A site that combines exposed hydrocarbon with charged side chains and open loop backbone poses a double problem: a binder has to cover the nonpolar surface while compensating any polar group that it shields from water. The site considered here lies on a nitroreductase family deazaflavin-dependent oxidoreductase from Cryobacterium, and the binder is a 63-residue miniprotein with three helices. Binding has not been measured, and every structure and outcome described is a computational prediction.

Target sequence: MSTTHVRQGGYLPPSPFLQHVVNPVARTLGAPTLIVRGRTSGREIGTPVAPFDMEGDRYVIAGRGETQWVRNLRVAGRCELRIHWRRHPYRATELRGDEHARIAAAYLKRLGRRADAFLAELPDVADHPIFRLDPCALVFAPAEH

Starting binder sequence: MSKEEMMELFKKELKRLSRLWKKGKVDAEKELTKFLSKHLTKEEIYEFFAEVIDEFRIFAKNL

The predicted pose of the binder on its target:
Amino acid sequence: MSTTHVRQGGYLPPSPFLQHVVNPVARTLGAPTLIVRGRTSGREIGTPVAPFDMEGDRYVIAGRGETQWVRNLRVAGRCELRIHWRRHPYRATELRGDEHARIAAAYLKRLGRRADAFLAELPDVADHPIFRLDPCALVFAPAEH
Amino acid sequence: MSKEEMMELFKKELKRLSRLWKKGKVDAEKELTKFLSKHLTKEEIYEFFAEVIDEFRIFAKNL
Repeated sequence: MSTTHVRQGGYLPPSPFLQHVVNPVARTLGAPTLIVRGRTSGREIGTPVAPFDMEGDRYVIAGRGETQWVRNLRVAGRCELRIHWRRHPYRATELRGDEHARIAAAYLKRLGRRADAFLAELPDVADHPIFRLDPCALVFAPAEH
Repeated sequence: MSKEEMMELFKKELKRLSRLWKKGKVDAEKELTKFLSKHLTKEEIYEFFAEVIDEFRIFAKNL
């Protein structure tokens, strides 16, 4: 039996230093930030992320597995990205099966030698949720806007 | 300074601040903000994080 495959519940908890120092500073200094409403609290929660674009679509991938933002995003189905201090709304669709595998492979290729570090403690790419982000304005925009 | 040199300098600072923060010896948010603002403009800080956030977050998980 291989080491625990955590495809459905994989999670690497953030270090206290990352959570309480690095993330707040990155957020304050304008790092790209994923904003998702907490399922229980209803409050907006921001997490620094690196969105990536491929073939005209935008994605986010959870390097740490099934984190709180992943669980919240699954429930909300919507999020915002704050980029250059502007908030852009999105509908989020979690990738599965072959689509997940394809986008994950493309992301790892973009990382190049950094892919080893990305996978170091959660080596099965299937344990890294990926969401496609579709602009809400394009989906919800009334004709007169 | 090259992007690679900046990343290595940043990693070194994170290690230093992590050790001091764990011992309660530093206001790490303040020091990290000062460090980034000293070496990068506001636009450069955004671009730095946008490009290297995954490597940065992976590195930082062990701190």

In the starting model, binder helices 1 and 2 lie along a helical stretch of the target from Pro16 to Leu29, while helix 3 reaches target Pro32, Pro48, Arg114 and Glu121. Mutations always refer to the binder. Each candidate is made from the running best, initially the starting design, and compared with it.

Y46E, in helix 3, is predicted to be harmless. The tyrosine rests against target Pro32, Ile83 and His84, whereas glutamate keeps only His84 and forms a hydrogen bond to it. The backbone of binder Glu51 also gains a hydrogen bond to target Arg114. Polar gains may offset the lost packing, and the running best is unchanged.

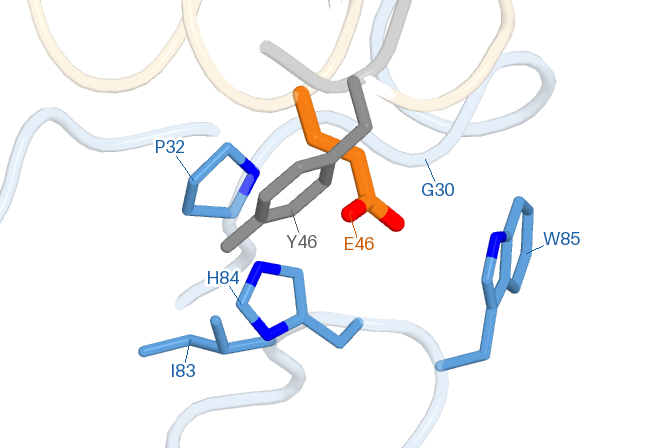
Y46E, with the old side chain in gray, the new one in orange, and target residues including Pro32, Ile83 and His84 in blue. Dashes in these pictures mark polar contacts in a single prediction; some don't hold up in repeat predictions, and the text doesn't count them.

The K42I candidate ranks worse. Binder Lys42, in helix 3, has no persistent contact with the target, and the mutant cannot be placed reliably, so the contacts do not explain the result.

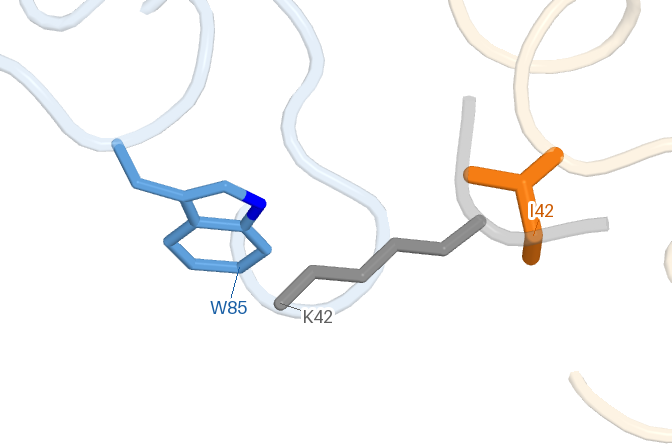
K42I, shown with target Trp85.

I53V leaves the ranking about level and is not kept. In helix 3, binder Ile53 touches target Val49 and Ala50. The smaller valine meets target Pro48 instead, and binder Arg57 loses its hydrogen bond to that proline's backbone. The position appears to tolerate a modest change in aliphatic shape.

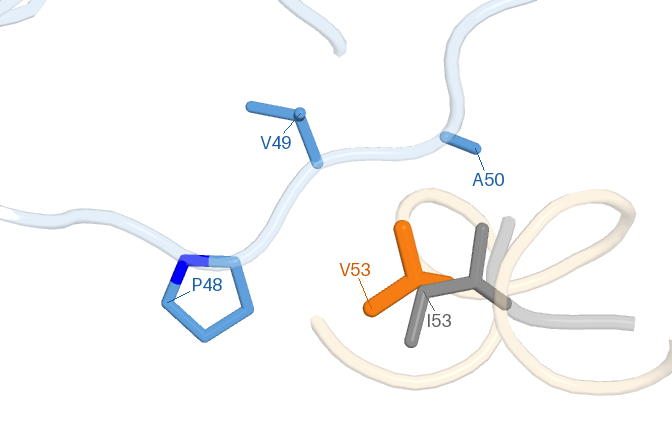
I53V beside target Pro48, Val49 and Ala50.

The helix 2 pair A28N/E29Q is predicted to be harmful. Binder Ala28 originally sits against target Val21, and binder Glu29 against target Val21 and Val25; the mutant has no dependable placement. A larger, polar asparagine may fit poorly beside valine, but the two mutations cannot be judged separately.

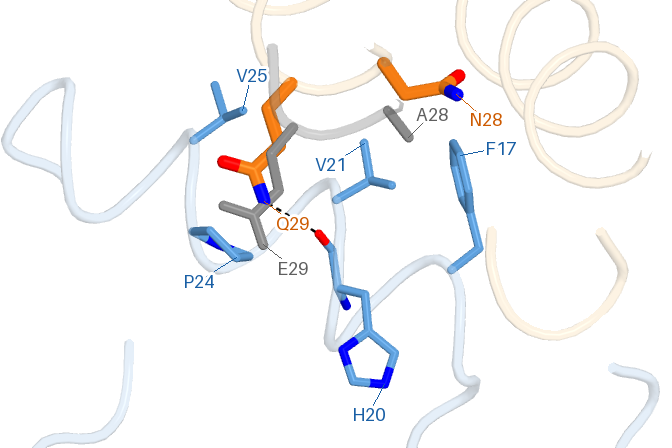
A28N/E29Q with target Phe17, His20, Val21, Pro24 and Val25.

With L32Q, the design ranks worse. Binder Leu32 projects from helix 2 onto target Val22 and Val25, and with glutamine the modelled complex becomes uncertain. A plausible reason is that the amide would give up water without finding a hydrogen-bonding partner on either valine side chain.

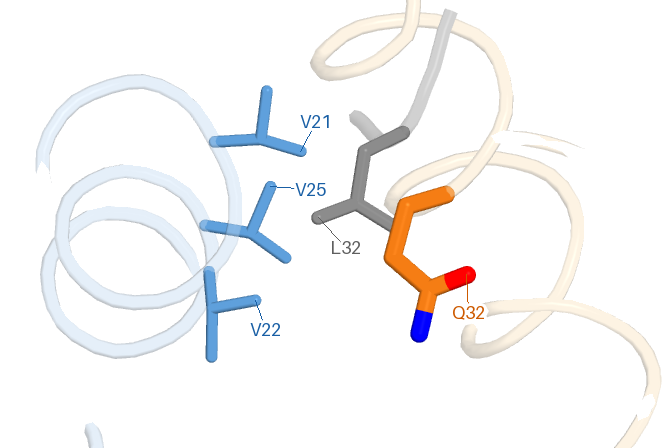
L32Q with target Val21, Val22 and Val25.

S18H, in helix 1, is predicted to be neutral. Histidine touches target Phe17 just as serine does. Elsewhere, binder Leu17 loses target Phe17, binder Glu29 loses target Val21, and the backbone of binder Ala60 no longer bonds to target Ser15. The larger ring may make up for these losses, but the mutation is not carried forward.

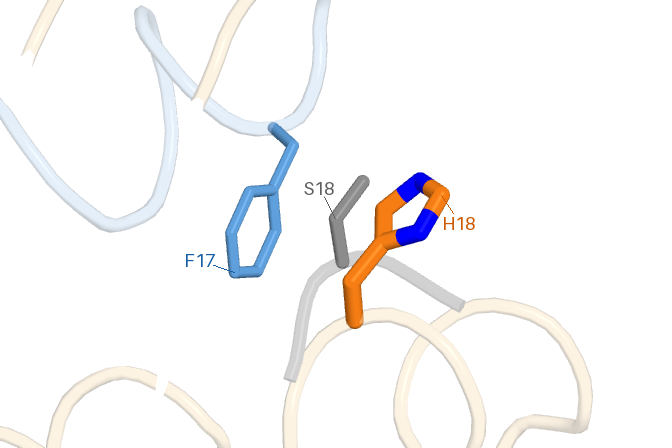
S18H next to target Phe17.

The W21M candidate ranks worse than the running best. The indole of binder Trp21, in helix 1, spans target Pro16, Phe17 and Val21, and the methionine variant yields no trustworthy arrangement. Since methionine is also nonpolar, the breadth and rigidity of the ring probably matter here.

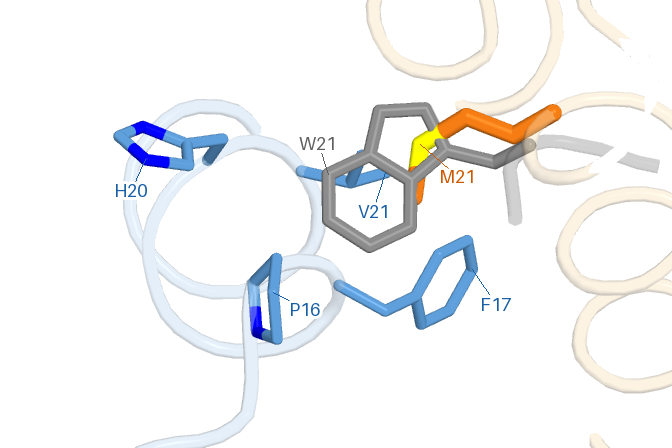
W21M among target Pro16, Phe17, His20 and Val21.

A harmful effect is predicted for A50G. Binder Ala50, in helix 3, sets its methyl group against target Pro32, and without it the binder's position is poorly defined. Glycine both removes that contact and tends to destabilize helices, so either effect could contribute.

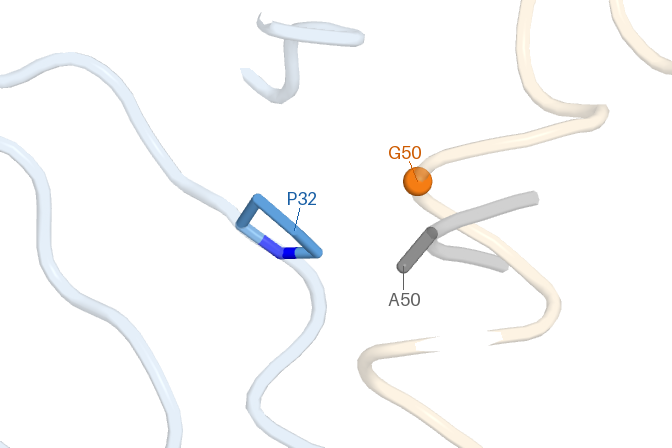
A50G opposite target Pro32.

D54G ranks about the same as the running best and is set aside. Binder Asp54, in helix 3, only grazes target Tyr107, and glycine makes no lasting contact. The binder shifts, separating its Ala50 from target Pro32 and its Leu63 from target Phe17, and breaking the bond from its Ala60 backbone to target Ser15. Aspartate seems to contribute little in this background.

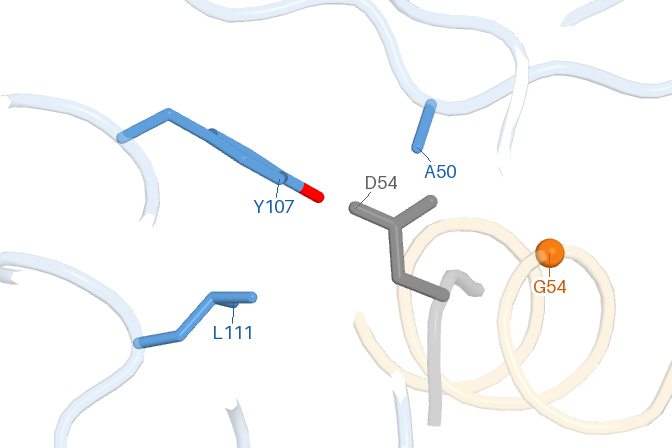
D54G with target Ala50, Tyr107 and Leu111.

L17D ranks far worse. Binder Leu17 is among the helix 1 residues that surround target Phe17, and the aspartate variant has no reliable docked position. A carboxylate beside an aromatic ring would be costly to desolvate and would not replace the leucine's hydrocarbon surface, which may account for the large drop.

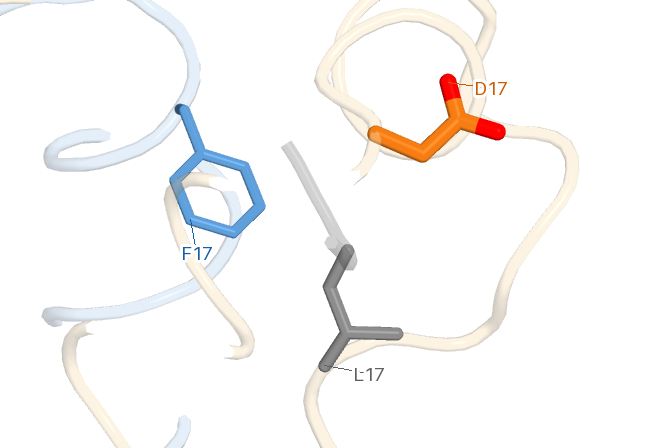
L17D near target Phe17, with the variant superimposed on the earlier design's pose.

Y46S makes no appreciable difference to the ranking. Serine gives up the tyrosine's contacts with target Pro32, Ile83 and His84 and forms a hydrogen bond to the backbone of target Gly30. Together with Y46E, this suggests that a polar contact can stand in for the ring. Tyrosine stays in the running best.

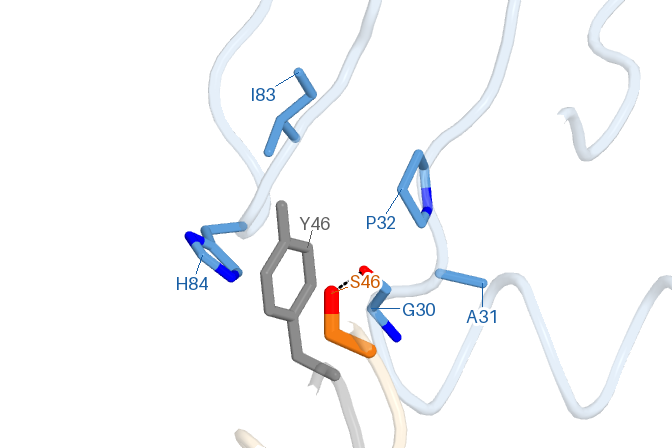
Y46S with target Gly30, Pro32, Ile83 and His84.

In helix 2, T33Y is predicted to be harmful. Binder Thr33 makes only glancing contact with target Val25 and Leu29. Tyrosine may be too bulky for this margin of the interface, although the mutant complex is too uncertain to show a clash.

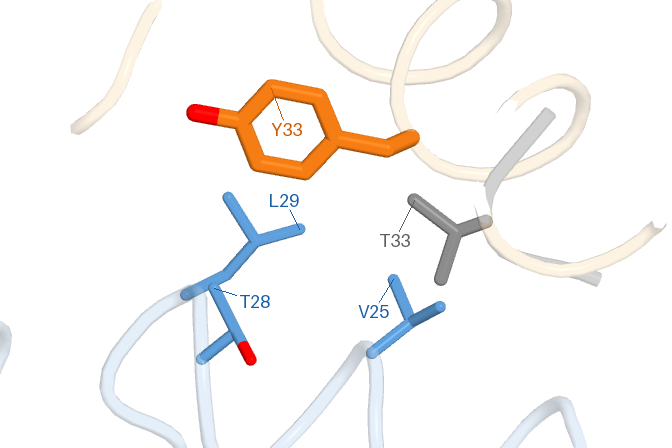
T33Y near target Val25, Thr28 and Leu29.

I53L is predicted to be harmless, and the starting design remains the running best. Unlike isoleucine, which reaches target Val49 and Ala50, leucine finds no stable partner, and binder Ala50 also loses target Pro32. As with valine, the exact packing at this position appears to matter little.

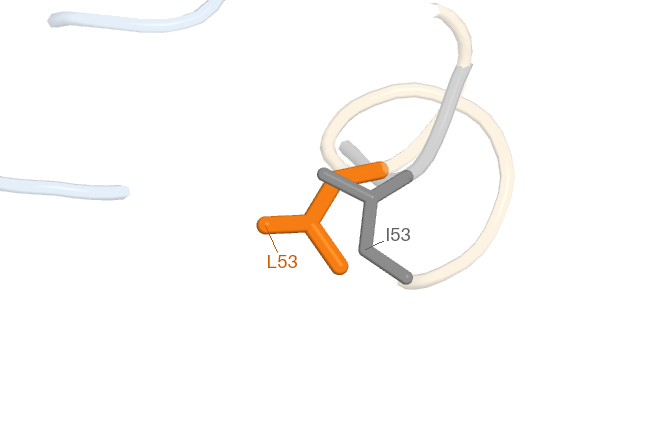
I53L, with the old binder superimposed on the new pose and no target residue near enough to be drawn.

E29K/K61S ranks far better and becomes the running best. In helix 2, binder Lys29 keeps the glutamate's contacts with target Val21 and Val25 and adds Pro24, presumably through its long methylene chain. In helix 3, binder Lys61 lies against target Leu12 and forms a salt bridge with target Glu121; serine exchanges these for a hydrogen bond to target Arg64. Binder Ile58, Ala60 and Asn62 gain contacts with target Gly63, Val22 and Glu121, respectively. Removing a long cation near target Arg64 may let the end of helix 3 settle, but neither mutation is tested alone and the credit belongs to the pair.

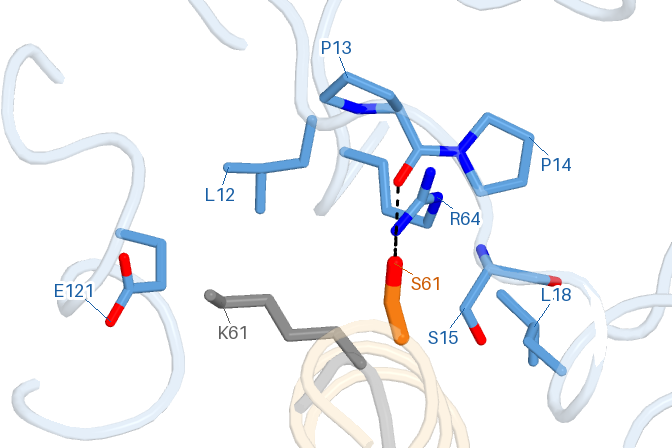
K61S, from the E29K/K61S candidate, with target Leu12, Ser15, Arg64 and Glu121.

On this background, R57H is predicted to be helpful and is carried forward. Binder Arg57, in helix 3, touches target Leu18 and Pro48 and bonds to target Asn23 and the Pro48 backbone, but it also holds a positive charge close to target Arg64. Histidine gives up the backbone bond, keeps the other contacts and lies against that arginine. Binder Ile58 gains target Glu121, while binder Ala60 loses target Val22. Because histidine is mostly neutral, relief of charge repulsion is a likely explanation.

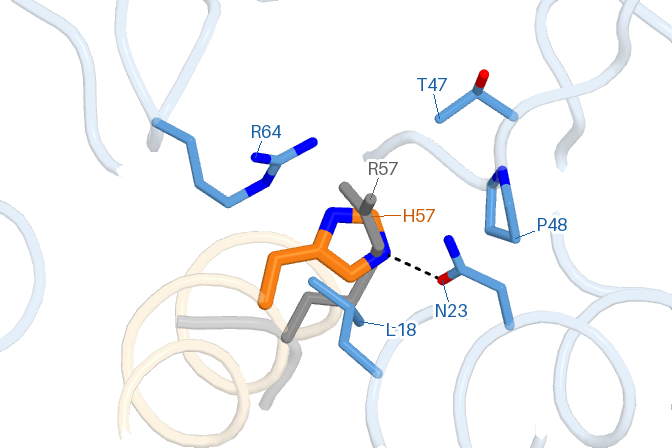
R57H among target Leu18, Asn23, Pro48 and Arg64.

The S61D candidate ranks worse, so serine is retained. In the current running best, binder Ser61 simply rests against target Leu12. Aspartate instead touches target Pro14, bonds to the side chain and backbone of target Ser15, and forms a salt bridge with target Arg64. However, binder His57 loses its contact with that arginine, and binder Ile58 parts from target Leu12 and Gly63. The neighbors' lost packing and the cost of desolvating a carboxylate may outweigh the new polar bonds.

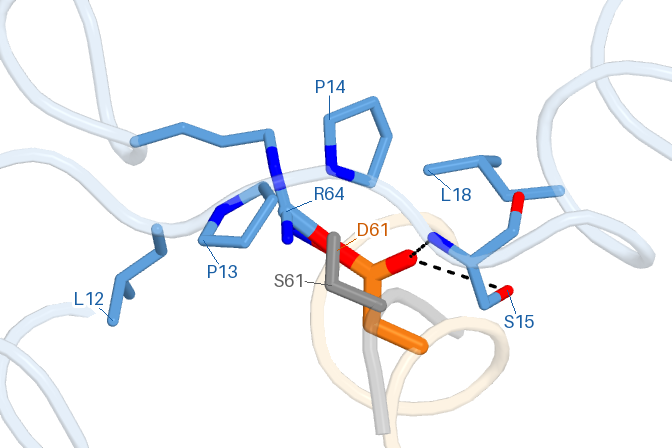
S61D with target Leu12, Pro14, Ser15 and Arg64.

E51Q/A60R, in helix 3, is predicted to be strongly harmful. The salt bridge from binder Glu51 to target Arg114 dwindles to a marginal contact with glutamine. Binder Ala60 touches target Leu18 and bonds through its backbone to target Ser15, whereas arginine reaches target Leu12, bonds to its backbone and brings a like charge near target Arg64. The binder shifts: its Asp54, Glu55 and His57 lose target Phe118, Ala117 and Leu18, while its Leu32, His57 and Ile58 gain target Val22, Phe118 and Arg114, respectively. The lost salt bridge, added bulk and repulsion could each contribute, and this candidate does not distinguish them.

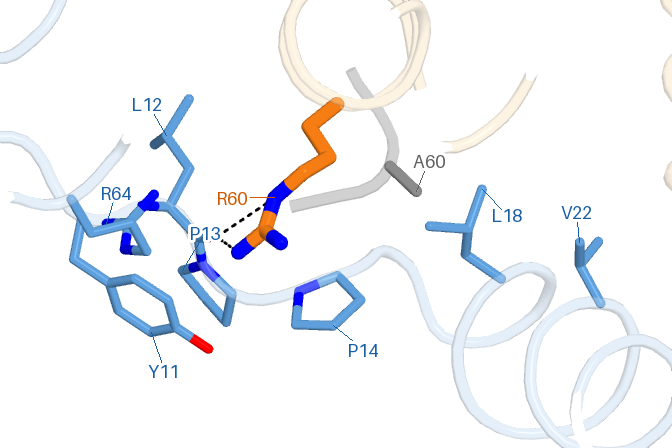
A60R, from the E51Q/A60R candidate, with target Leu12, Leu18, Val22 and Arg64.

V52N ranks better and joins the running best. Binder Val52, in helix 3, just brushes target Arg114, whereas asparagine forms a hydrogen bond to it. An amide oxygen can accept a bond from the guanidinium group, which valine cannot do, and this probably underlies the gain.

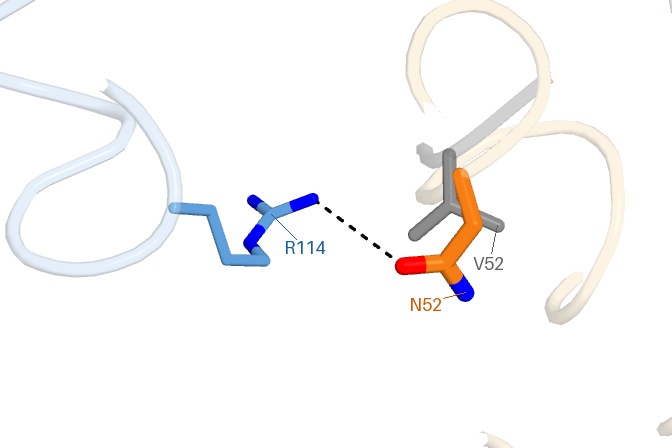
V52N beside target Arg114.

A helpful effect is predicted for D54N, and it is kept. By this stage, binder Asp54 forms a hydrogen bond to target Tyr107 and lies against target Phe118. Asparagine preserves both interactions and adds contact with target Gly63. A neutral amide is presumably easier than a carboxylate to bury among aromatic rings. This fits the level result for D54G in the starting background, since glycine removes the charge but offers no contact in return.

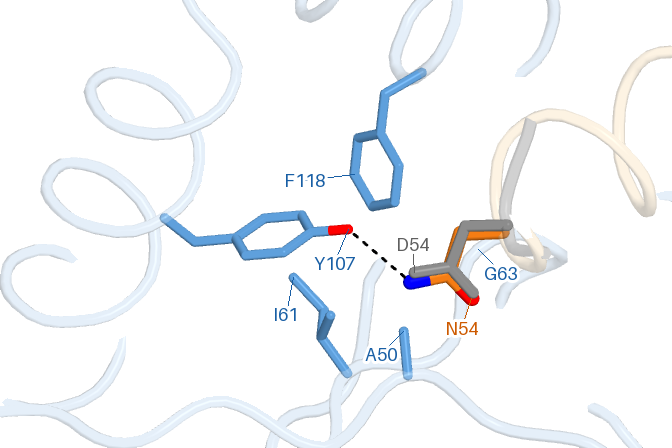
D54N with target Gly63, Tyr107 and Phe118.

The best design overall carries E29K/V52N/D54N/R57H/K61S. It ranks far better than the starting design, and its interface is predicted with confidence.

Final binder sequence: MSKEEMMELFKKELKRLSRLWKKGKVDAKKELTKFLSKHLTKEEIYEFFAENINEFHIFASNL

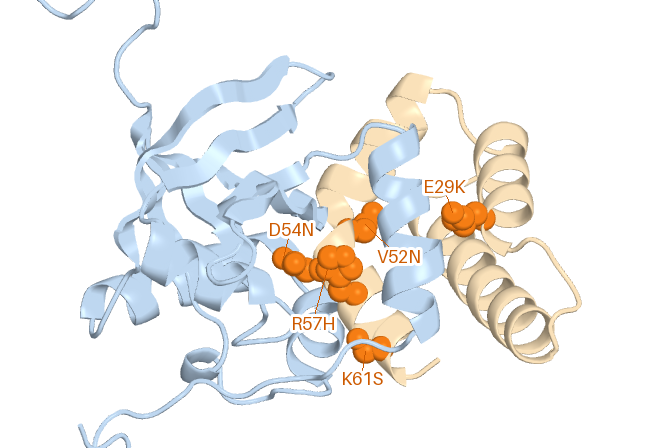
The whole final complex, with the target in pale blue, the binder in pale orange and the side chains that differ from the start as orange spheres.

The predictions favor a binder that keeps nonpolar cover over the target's helical stretch from Pro16 to Leu29. Binder Leu17 and the broad ring of Trp21 suit target Phe17, binder Leu32 suits target Val25, and alanine is preferred to glycine at binder position 50, opposite target Pro32. Binder Leu14, Leu36, Ile45, Phe49 and Ile58 also supply modelled packing, although none is varied. Binder positions 18, 46 and 53 tolerate the substitutions tried.

Along the later part of helix 3, the predictions favor compact, neutral hydrogen-bonding side chains: binder Asn52 for target Arg114, binder Asn54 for target Tyr107, and binder His57 for target Asn23. Binder Ser61, beside the loop containing target Leu12 and Pro13, is favored jointly with binder Lys29. The rankings argue against polar replacements for binder Leu17 and Leu32, a bulky ring at binder position 33 and, most likely, positive charge near target Arg64. Even a complementary negative charge there is disfavored at binder position 61, where it comes at the expense of neighboring contacts.